# A nanobody against a hemerythrin-like domain-containing protein

The target is a hemerythrin-like domain-containing protein from Alphaproteobacteria.

Target sequence: MREGETELDMVRRHVEEGAQHIAQQRALIVHLRREDLPTSEAEALLVLFEDLQRQHQDHLARIEASGRDGAVEGR

Starting nanobody, numbered sequentially along the chain: QVQLQESGGGLVQPGGSLRLSCAASGFTFSDYDMYWVRQAPEKGLEWVSTIKTDGGQTYYKDSVKGRFTVSRDNAKNTLYLQMNSLKPEDAAQYYCATQIRFGGIFILYRGQGTQVTVSS

Predicted starting complex, target first:
């Protein structure tokens, strides 16, 4: 957790980073297939990223459920 | 040169415990998220656990939650996996790994692995 960052902020950042990793890995796999190059290692890493992202999203859901205060000022 | 060297595997009975270690060199260990992955004969490579660089936040595959604990000591460039309540389905070659961004892609570096065998 970075200095000044709440747990919610940290987990939102992990979700965003995970989404970026998945997108980049999918683009790599498309490129490799287009070039008729091996994809097995890239596909294994994609599965890893997807599994981890599910855990990030579950973590975010737990924090949002527990932190539901409803105390939100208007704009 | 990136090097990852796992150790601590062995033979245990169901319900037993093992602690795996991974010695890392050739990169700034503290800057990289670290992973444990495993491979059993009937399965491909499977993600087990991740420890992030920021505050040591950890994530686990559902099947190992509550039984495995990942940790790191950045001063010693060492990653650990404490495995408790081991089951036969946990038997596999265990690898520590890291992803490094190279030319806009991520490359998974892993060691040679350490074998965990759980007797029935």
């Amino acid at each position: 957790m970075r200095e000044g960052e709440t747990e919610l902020d940290m987990v939102r950042r992990h979700v965003e980073e995970g989404a970026q990793h998945i997108a980049q890995q999918r683009a790599l796999i498309v490129h490799l297939r287009r070039e008729d190059l091996p994809t097995s290692e890239a596909e294994a890493l994609l599965v890893l990223f997807e599994d981890l992202q599910r855990q990030h999203q579950d973590h975010l859901a737990r924090i949002e459920a527990s932190g539901r205060d409803g105390a939100v000022e208007g704009r | 040169q990136v090097q990852l060297q796992e150790s601590g595997g062995g033979l245990v009975q169901p319900g037993g415990s093992l602690r795996l270690s991974c010695a890392a060199s050739g990169f700034t260990f503290s800057d990289y998220d670290m992973y444990w992955v495993r491979q059993a004969p009937e399965k491909g490579l499977e993600w087990v656990s991740t420890i992030k660089t920021d505050g040591g936040q950890t994530y686990y595959k559902d099947s190992v939650k509550g039984r495995f604990t990942v940790s790191r000591d950045n001063a010693k460039n060492t990653l650990y996996l404490q495995m408790n309540s081991l089951k036969p389905e946990d038997a596999a070659q265990y690898y520590c790994a890291t992803q490094i961004r190279f030319g806009g892609i991520f490359i998974l570096y892993r060691g040679q692995g350490t074998q965990v065998t759980v007797s029935s």

All structures and binding changes here are computed predictions, not measurements.

## CDR2 and the target's histidines

The first round makes K52N in the binder's CDR2, where Lys52 rests against target His14. If K52N is engineered into this binder, the target is predicted to find it a far looser partner. No reliable complex emerges, possibly because asparagine is too short to cover the histidine ring.

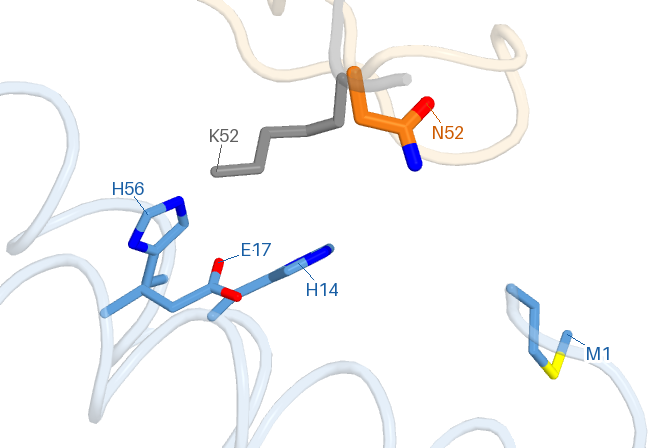
K52N overlaid on the baseline pose near target His14, Glu17 and His56, with the old side chain gray, the new one orange and target residues blue. The close-ups each come from a single predicted structure, whose polar contacts are dashed; the text counts only contacts that most of the models share.

Again from the starting design, K52T replaces the lysine beside target His14 with a branched threonine. The computed effect on binding is strongly negative. This variant also lacks a dependable pose, suggesting that lysine's reach or charge matters.

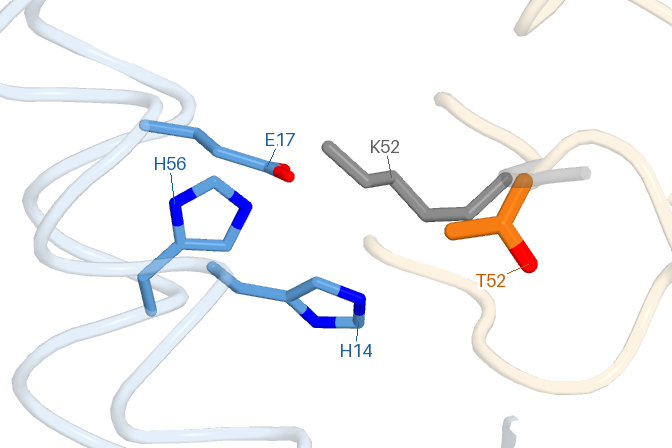
K52T overlaid on the baseline pose near target His14, Glu17 and His56.

Y59Q changes the binder's CDR2 Tyr59, which hydrogen-bonds to target His14 and His59 and packs against target Leu52, Gln55, His56 and His59. Should Y59Q be made, recognition is expected to deteriorate sharply. The binder cannot be placed with confidence. Glutamine can form hydrogen bonds, but probably cannot replace the ring's broad packing face.

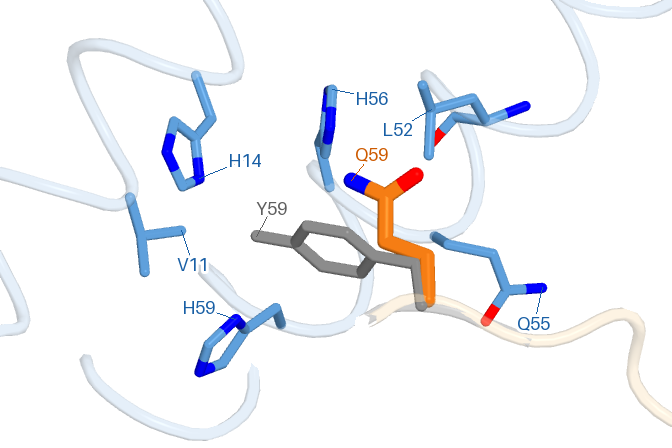
Y59Q overlaid on the baseline pose near target His14, Leu52, Gln55, His56 and His59.

D54T alters the binder's CDR2 Asp54, which forms a salt bridge with target Arg13, hydrogen-bonds to target His14, and meets target Met1 through packing and a backbone hydrogen bond. When introduced into the starting design, it severely impairs predicted binding. The pose becomes uncertain, perhaps because this version of the loop depends on the charge pair.

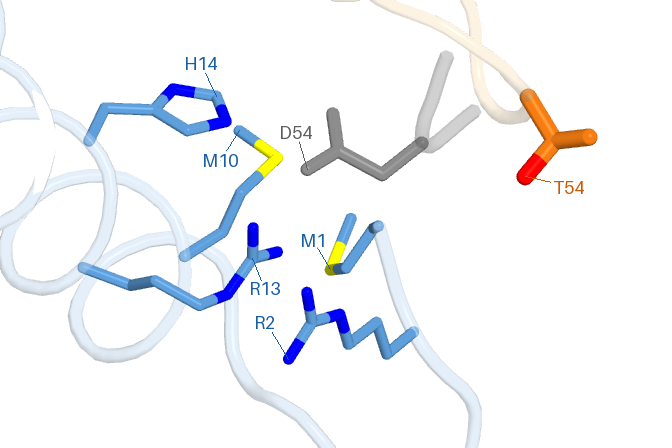
D54T overlaid on the baseline pose near target Met1, Arg13 and His14.

Y59N puts a small amide in place of the binder tyrosine that bridges target His14 and His59. Introducing it is predicted to lower binding greatly. No convincing pose remains, and asparagine seems too small to span the histidines or cover the neighboring helix surface.

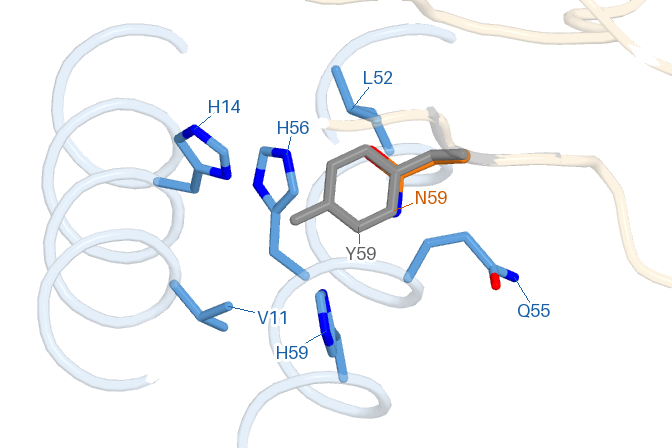
Y59N overlaid on the baseline pose near target His14, Leu52, Gln55, His56 and His59.

D54K reverses the charge of the binder aspartate paired with target Arg13. With this mutation, the target is expected to find the nanobody a much looser partner. The complex is unresolved, plausibly because lysine and arginine repel. The starting design remains the baseline.

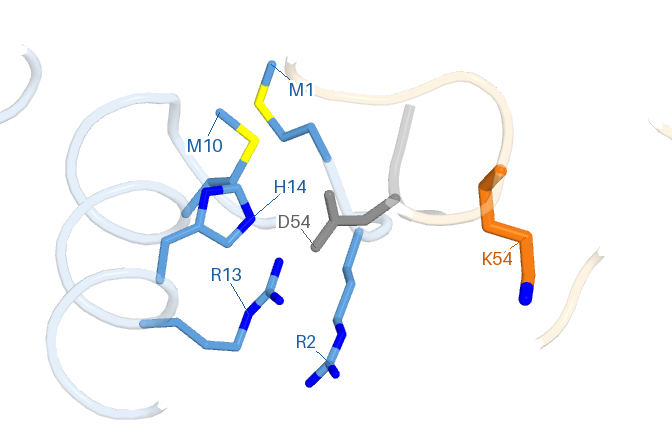
D54K overlaid on the baseline pose near target Met1, Arg2, Arg13 and His14.

G55S adds a side chain at the binder's CDR2 Gly55, which only grazes target Met1. The predicted effect on binding is strongly positive, and G55S joins the baseline. Ser55 lies against target Met1 and hydrogen-bonds to its backbone, while binder Lys52 gains packing and a hydrogen bond with target His56. Replacing a flexible glycine may steady the whole loop, so serine's own hydrogen bond need not be the cause.

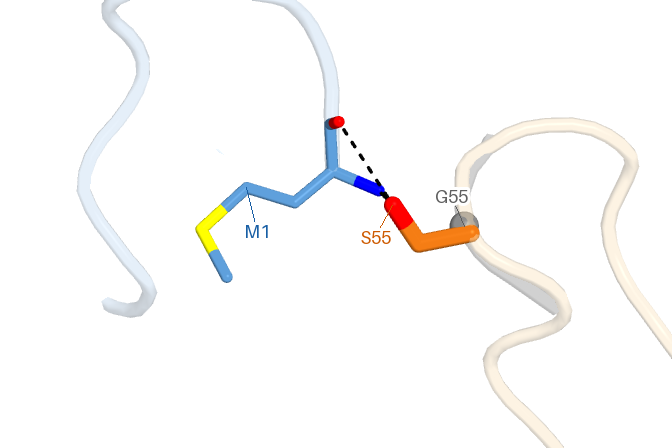
G55S beside target Met1.

## The hydrophobic helix face and the edges of the site

Y35W enlarges the binder's CDR1 Tyr35, which touches target Leu48. Should it be made, modelled recognition improves, and the mutation is carried forward alongside G55S. Trp35 reaches target Leu48, Phe49 and Leu52, and binder Phe106 now meets target Phe49 too. The larger indole probably covers this nonpolar patch more completely.

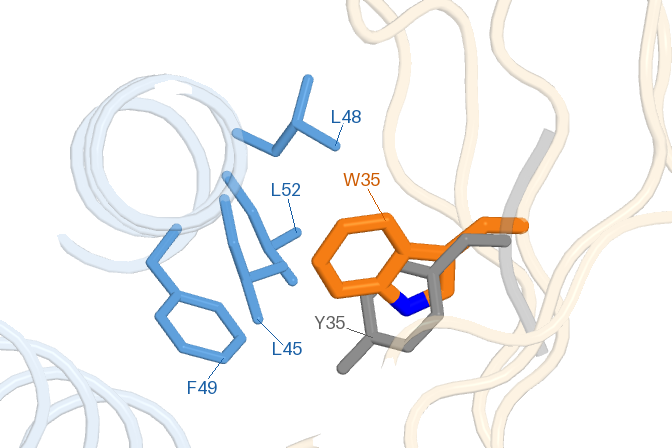
Y35W among target Leu45, Leu48, Phe49 and Leu52.

Q57L makes a hydrophobic substitution at the binder's CDR2 Gln57, which lies against target Met10 and His14. When introduced, it impairs computed binding and is not kept. Leu57 retains target Met10 but trades His14 for His59. Binder Tyr59 loses its hydrogen bond to target His14, and binder Ser55 loses one to the target Met1 backbone as binder Asp54 gains one there. Leucine's branched bulk may disturb the nearby polar network.

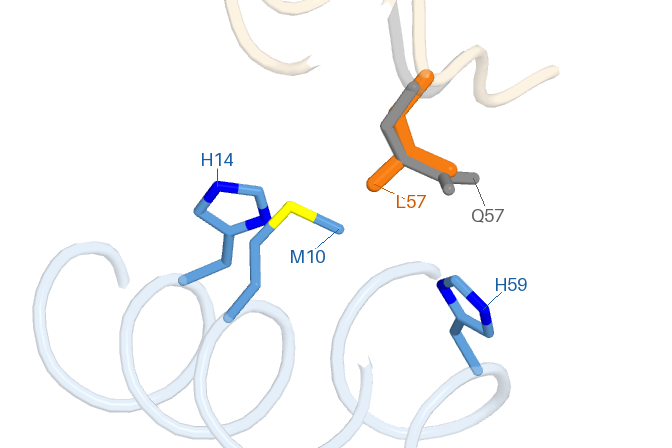
Q57L near target Met10, His14 and His59.

Q57A instead trims that glutamine, beside target Met10 and His14, to a methyl group. Introducing it leaves predicted binding about the same, and the baseline keeps Gln57. Ala57 touches only target Met10, and binder Asp54 loses its hydrogen bond to target His14. The amide appears dispensable, with a small replacement easier to accommodate than leucine.

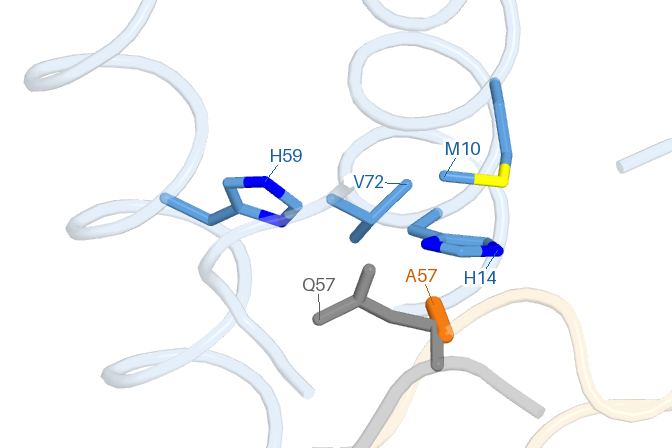
Q57A near target Met10, His14, His59 and Val72.

L108V shortens the binder's CDR3 Leu108, which contacts target Leu45. If it is engineered in, the target is predicted to find the binder a looser partner, so Leu108 stays. Valine still touches target Leu45, and the binder's own Leu45 gains contact with target Leu48. However, packing is lost between binder Phe106 and target Phe49, and between binder Lys52 and target His56. The shorter side chain may shift how the nanobody sits.

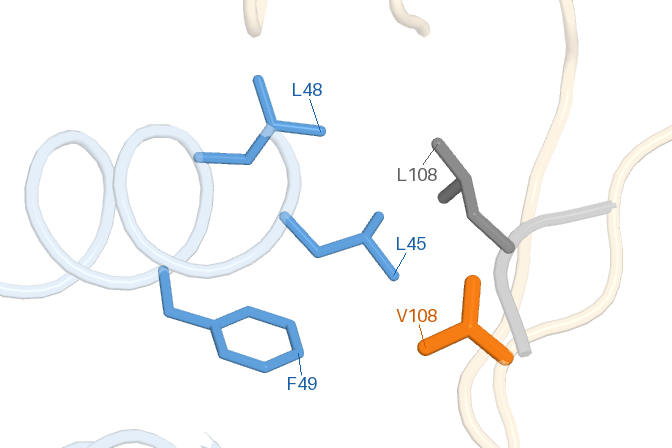
L108V near target Leu45, Leu48 and Phe49.

## CDR2 from the target's amino terminus to its histidines

S55A removes the hydroxyl of binder Ser55, the residue hydrogen-bonded to the backbone of target Met1. The computed effect on binding is essentially neutral, and serine is retained. Ala55 makes only glancing contact with Met1, suggesting that the earlier gain owes more to replacing glycine than to that bond.

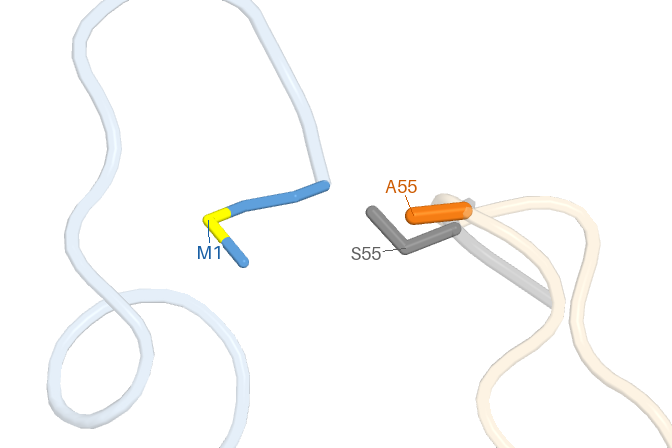
S55A beside target Met1.

Y59F keeps the ring of binder Tyr59 but removes the hydroxyl that bonds to target His14 and His59. Should it be made, recognition is predicted to deteriorate greatly, and the baseline stands. No trustworthy pose is found. Together with the amide variants, this implies that the site needs a hydrogen-bonding group held in position by a ring.

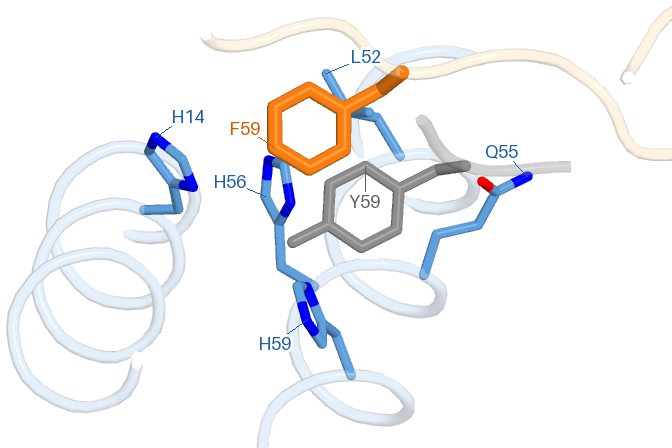
Y59F overlaid on the baseline pose near target His14, Leu52, Gln55, His56 and His59.

S55R places a long, positive side chain where binder Ser55 bonds to target Met1. When introduced, it has little effect on modelled binding and is not adopted. Arg55 merely brushes Met1. That serine, alanine and arginine fare alike fits a role in restraining the backbone.

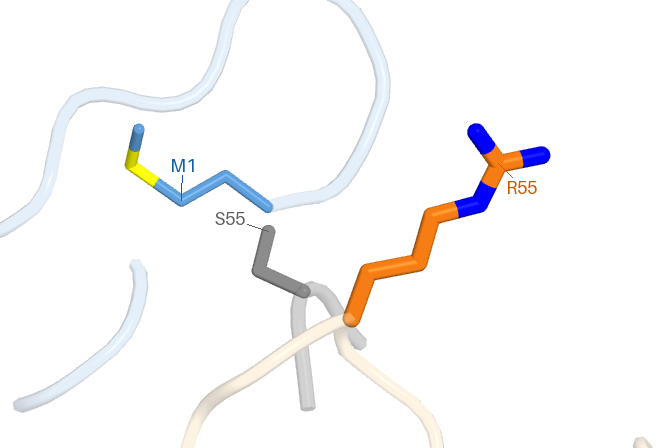
S55R beside target Met1.

The next round applies D54T to the baseline carrying G55S and Y35W. Here binder Asp54 bonds with target Arg13 and His14, packs against target Met1 and Met10, and sits near the like charge of target Glu5. Introducing D54T leaves predicted binding roughly intact, and Asp54 stays. Thr54 makes a backbone hydrogen bond with target Met1 and touches target Arg2, while binder Ser55 loses its Met1 bond and gains contact with target Met10. The improved interface may now spare the salt bridge, and relief from Glu5 repulsion may offset its loss.

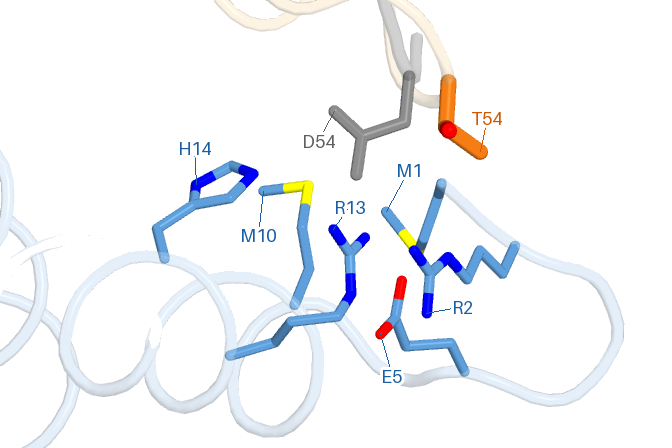
D54T near target Met1, Arg2, Glu5, Met10, Arg13 and His14.

K52G deletes the side chain of binder Lys52, which now packs against target His14 and His56 and hydrogen-bonds to the latter. With K52G, the target is expected to find the binder a far looser partner, so the lysine remains. There is no reliable pose, suggesting that even this baseline depends on a long side chain reaching the histidines.

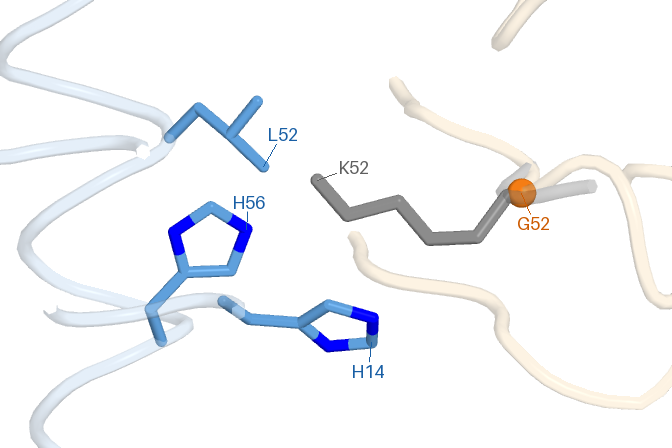
K52G overlaid on the baseline pose near target His14, Leu52 and His56.

## CDR3 at target Phe49

Q99V replaces the binder's CDR3 Gln99, which leans on target Phe49, with a compact nonpolar residue. The predicted effect on binding is positive, and Q99V enters the baseline. Val99 touches the same phenylalanine, so the contacts alone do not explain the gain. Valine may simply be cheaper to bury there than a polar amide.

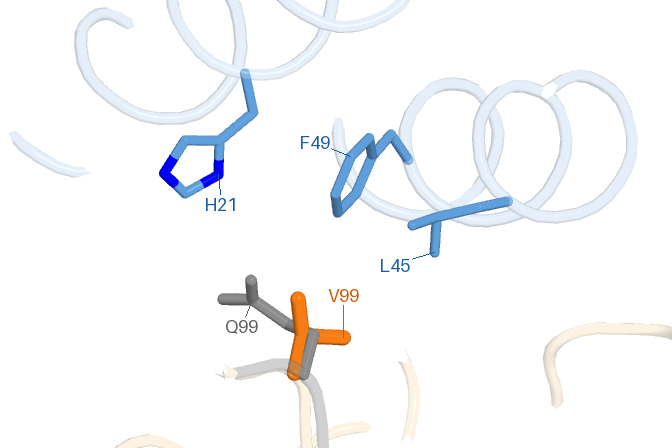
Q99V near target His21, Leu45 and Phe49.

## The interface as a whole

The best design in the series combines Y35W, G55S and Q99V, and its predicted binding is far better than that of the start.

Final sequence: QVQLQESGGGLVQPGGSLRLSCAASGFTFSDYDMWWVRQAPEKGLEWVSTIKTDSGQTYYKDSVKGRFTVSRDNAKNTLYLQMNSLKPEDAAQYYCATVIRFGGIFILYRGQGTQVTVSS

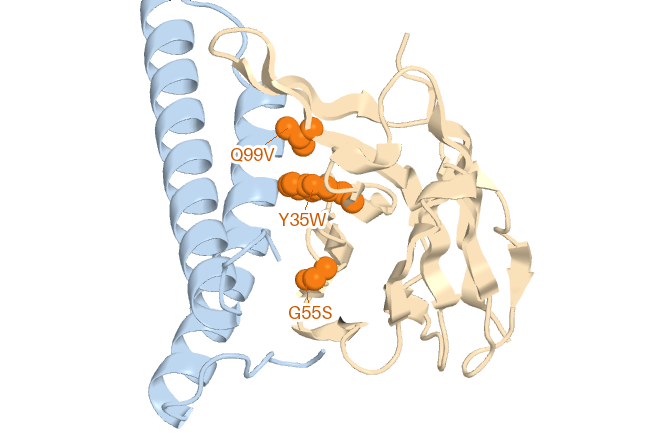
The final complex, with the target pale blue, the binder pale orange and the side chains that differ from the start as orange spheres.

The predictions favor a binder that meets the target's histidines with Lys52 and Tyr59 and has a residue other than glycine at position 55. Against the target's Leu45, Leu48, Phe49 and Leu52, they favor nonpolar coverage: a broad Trp35, a compact Val99 and a full-length Leu108. Binder Trp47, Thr50, Ile105 and Phe106 add packing, and binder Asp62 and Lys65 hydrogen-bond to target Gln55, although none of these is varied.

Binder position 57 accepts glutamine or alanine. Aspartate is the safer choice at 54, where threonine is tolerated only in the improved background and lysine fares badly in the starting one. The predictions also argue against shortening binder Lys52 or Leu108, putting leucine at 57, or removing either the ring or the hydroxyl of Tyr59.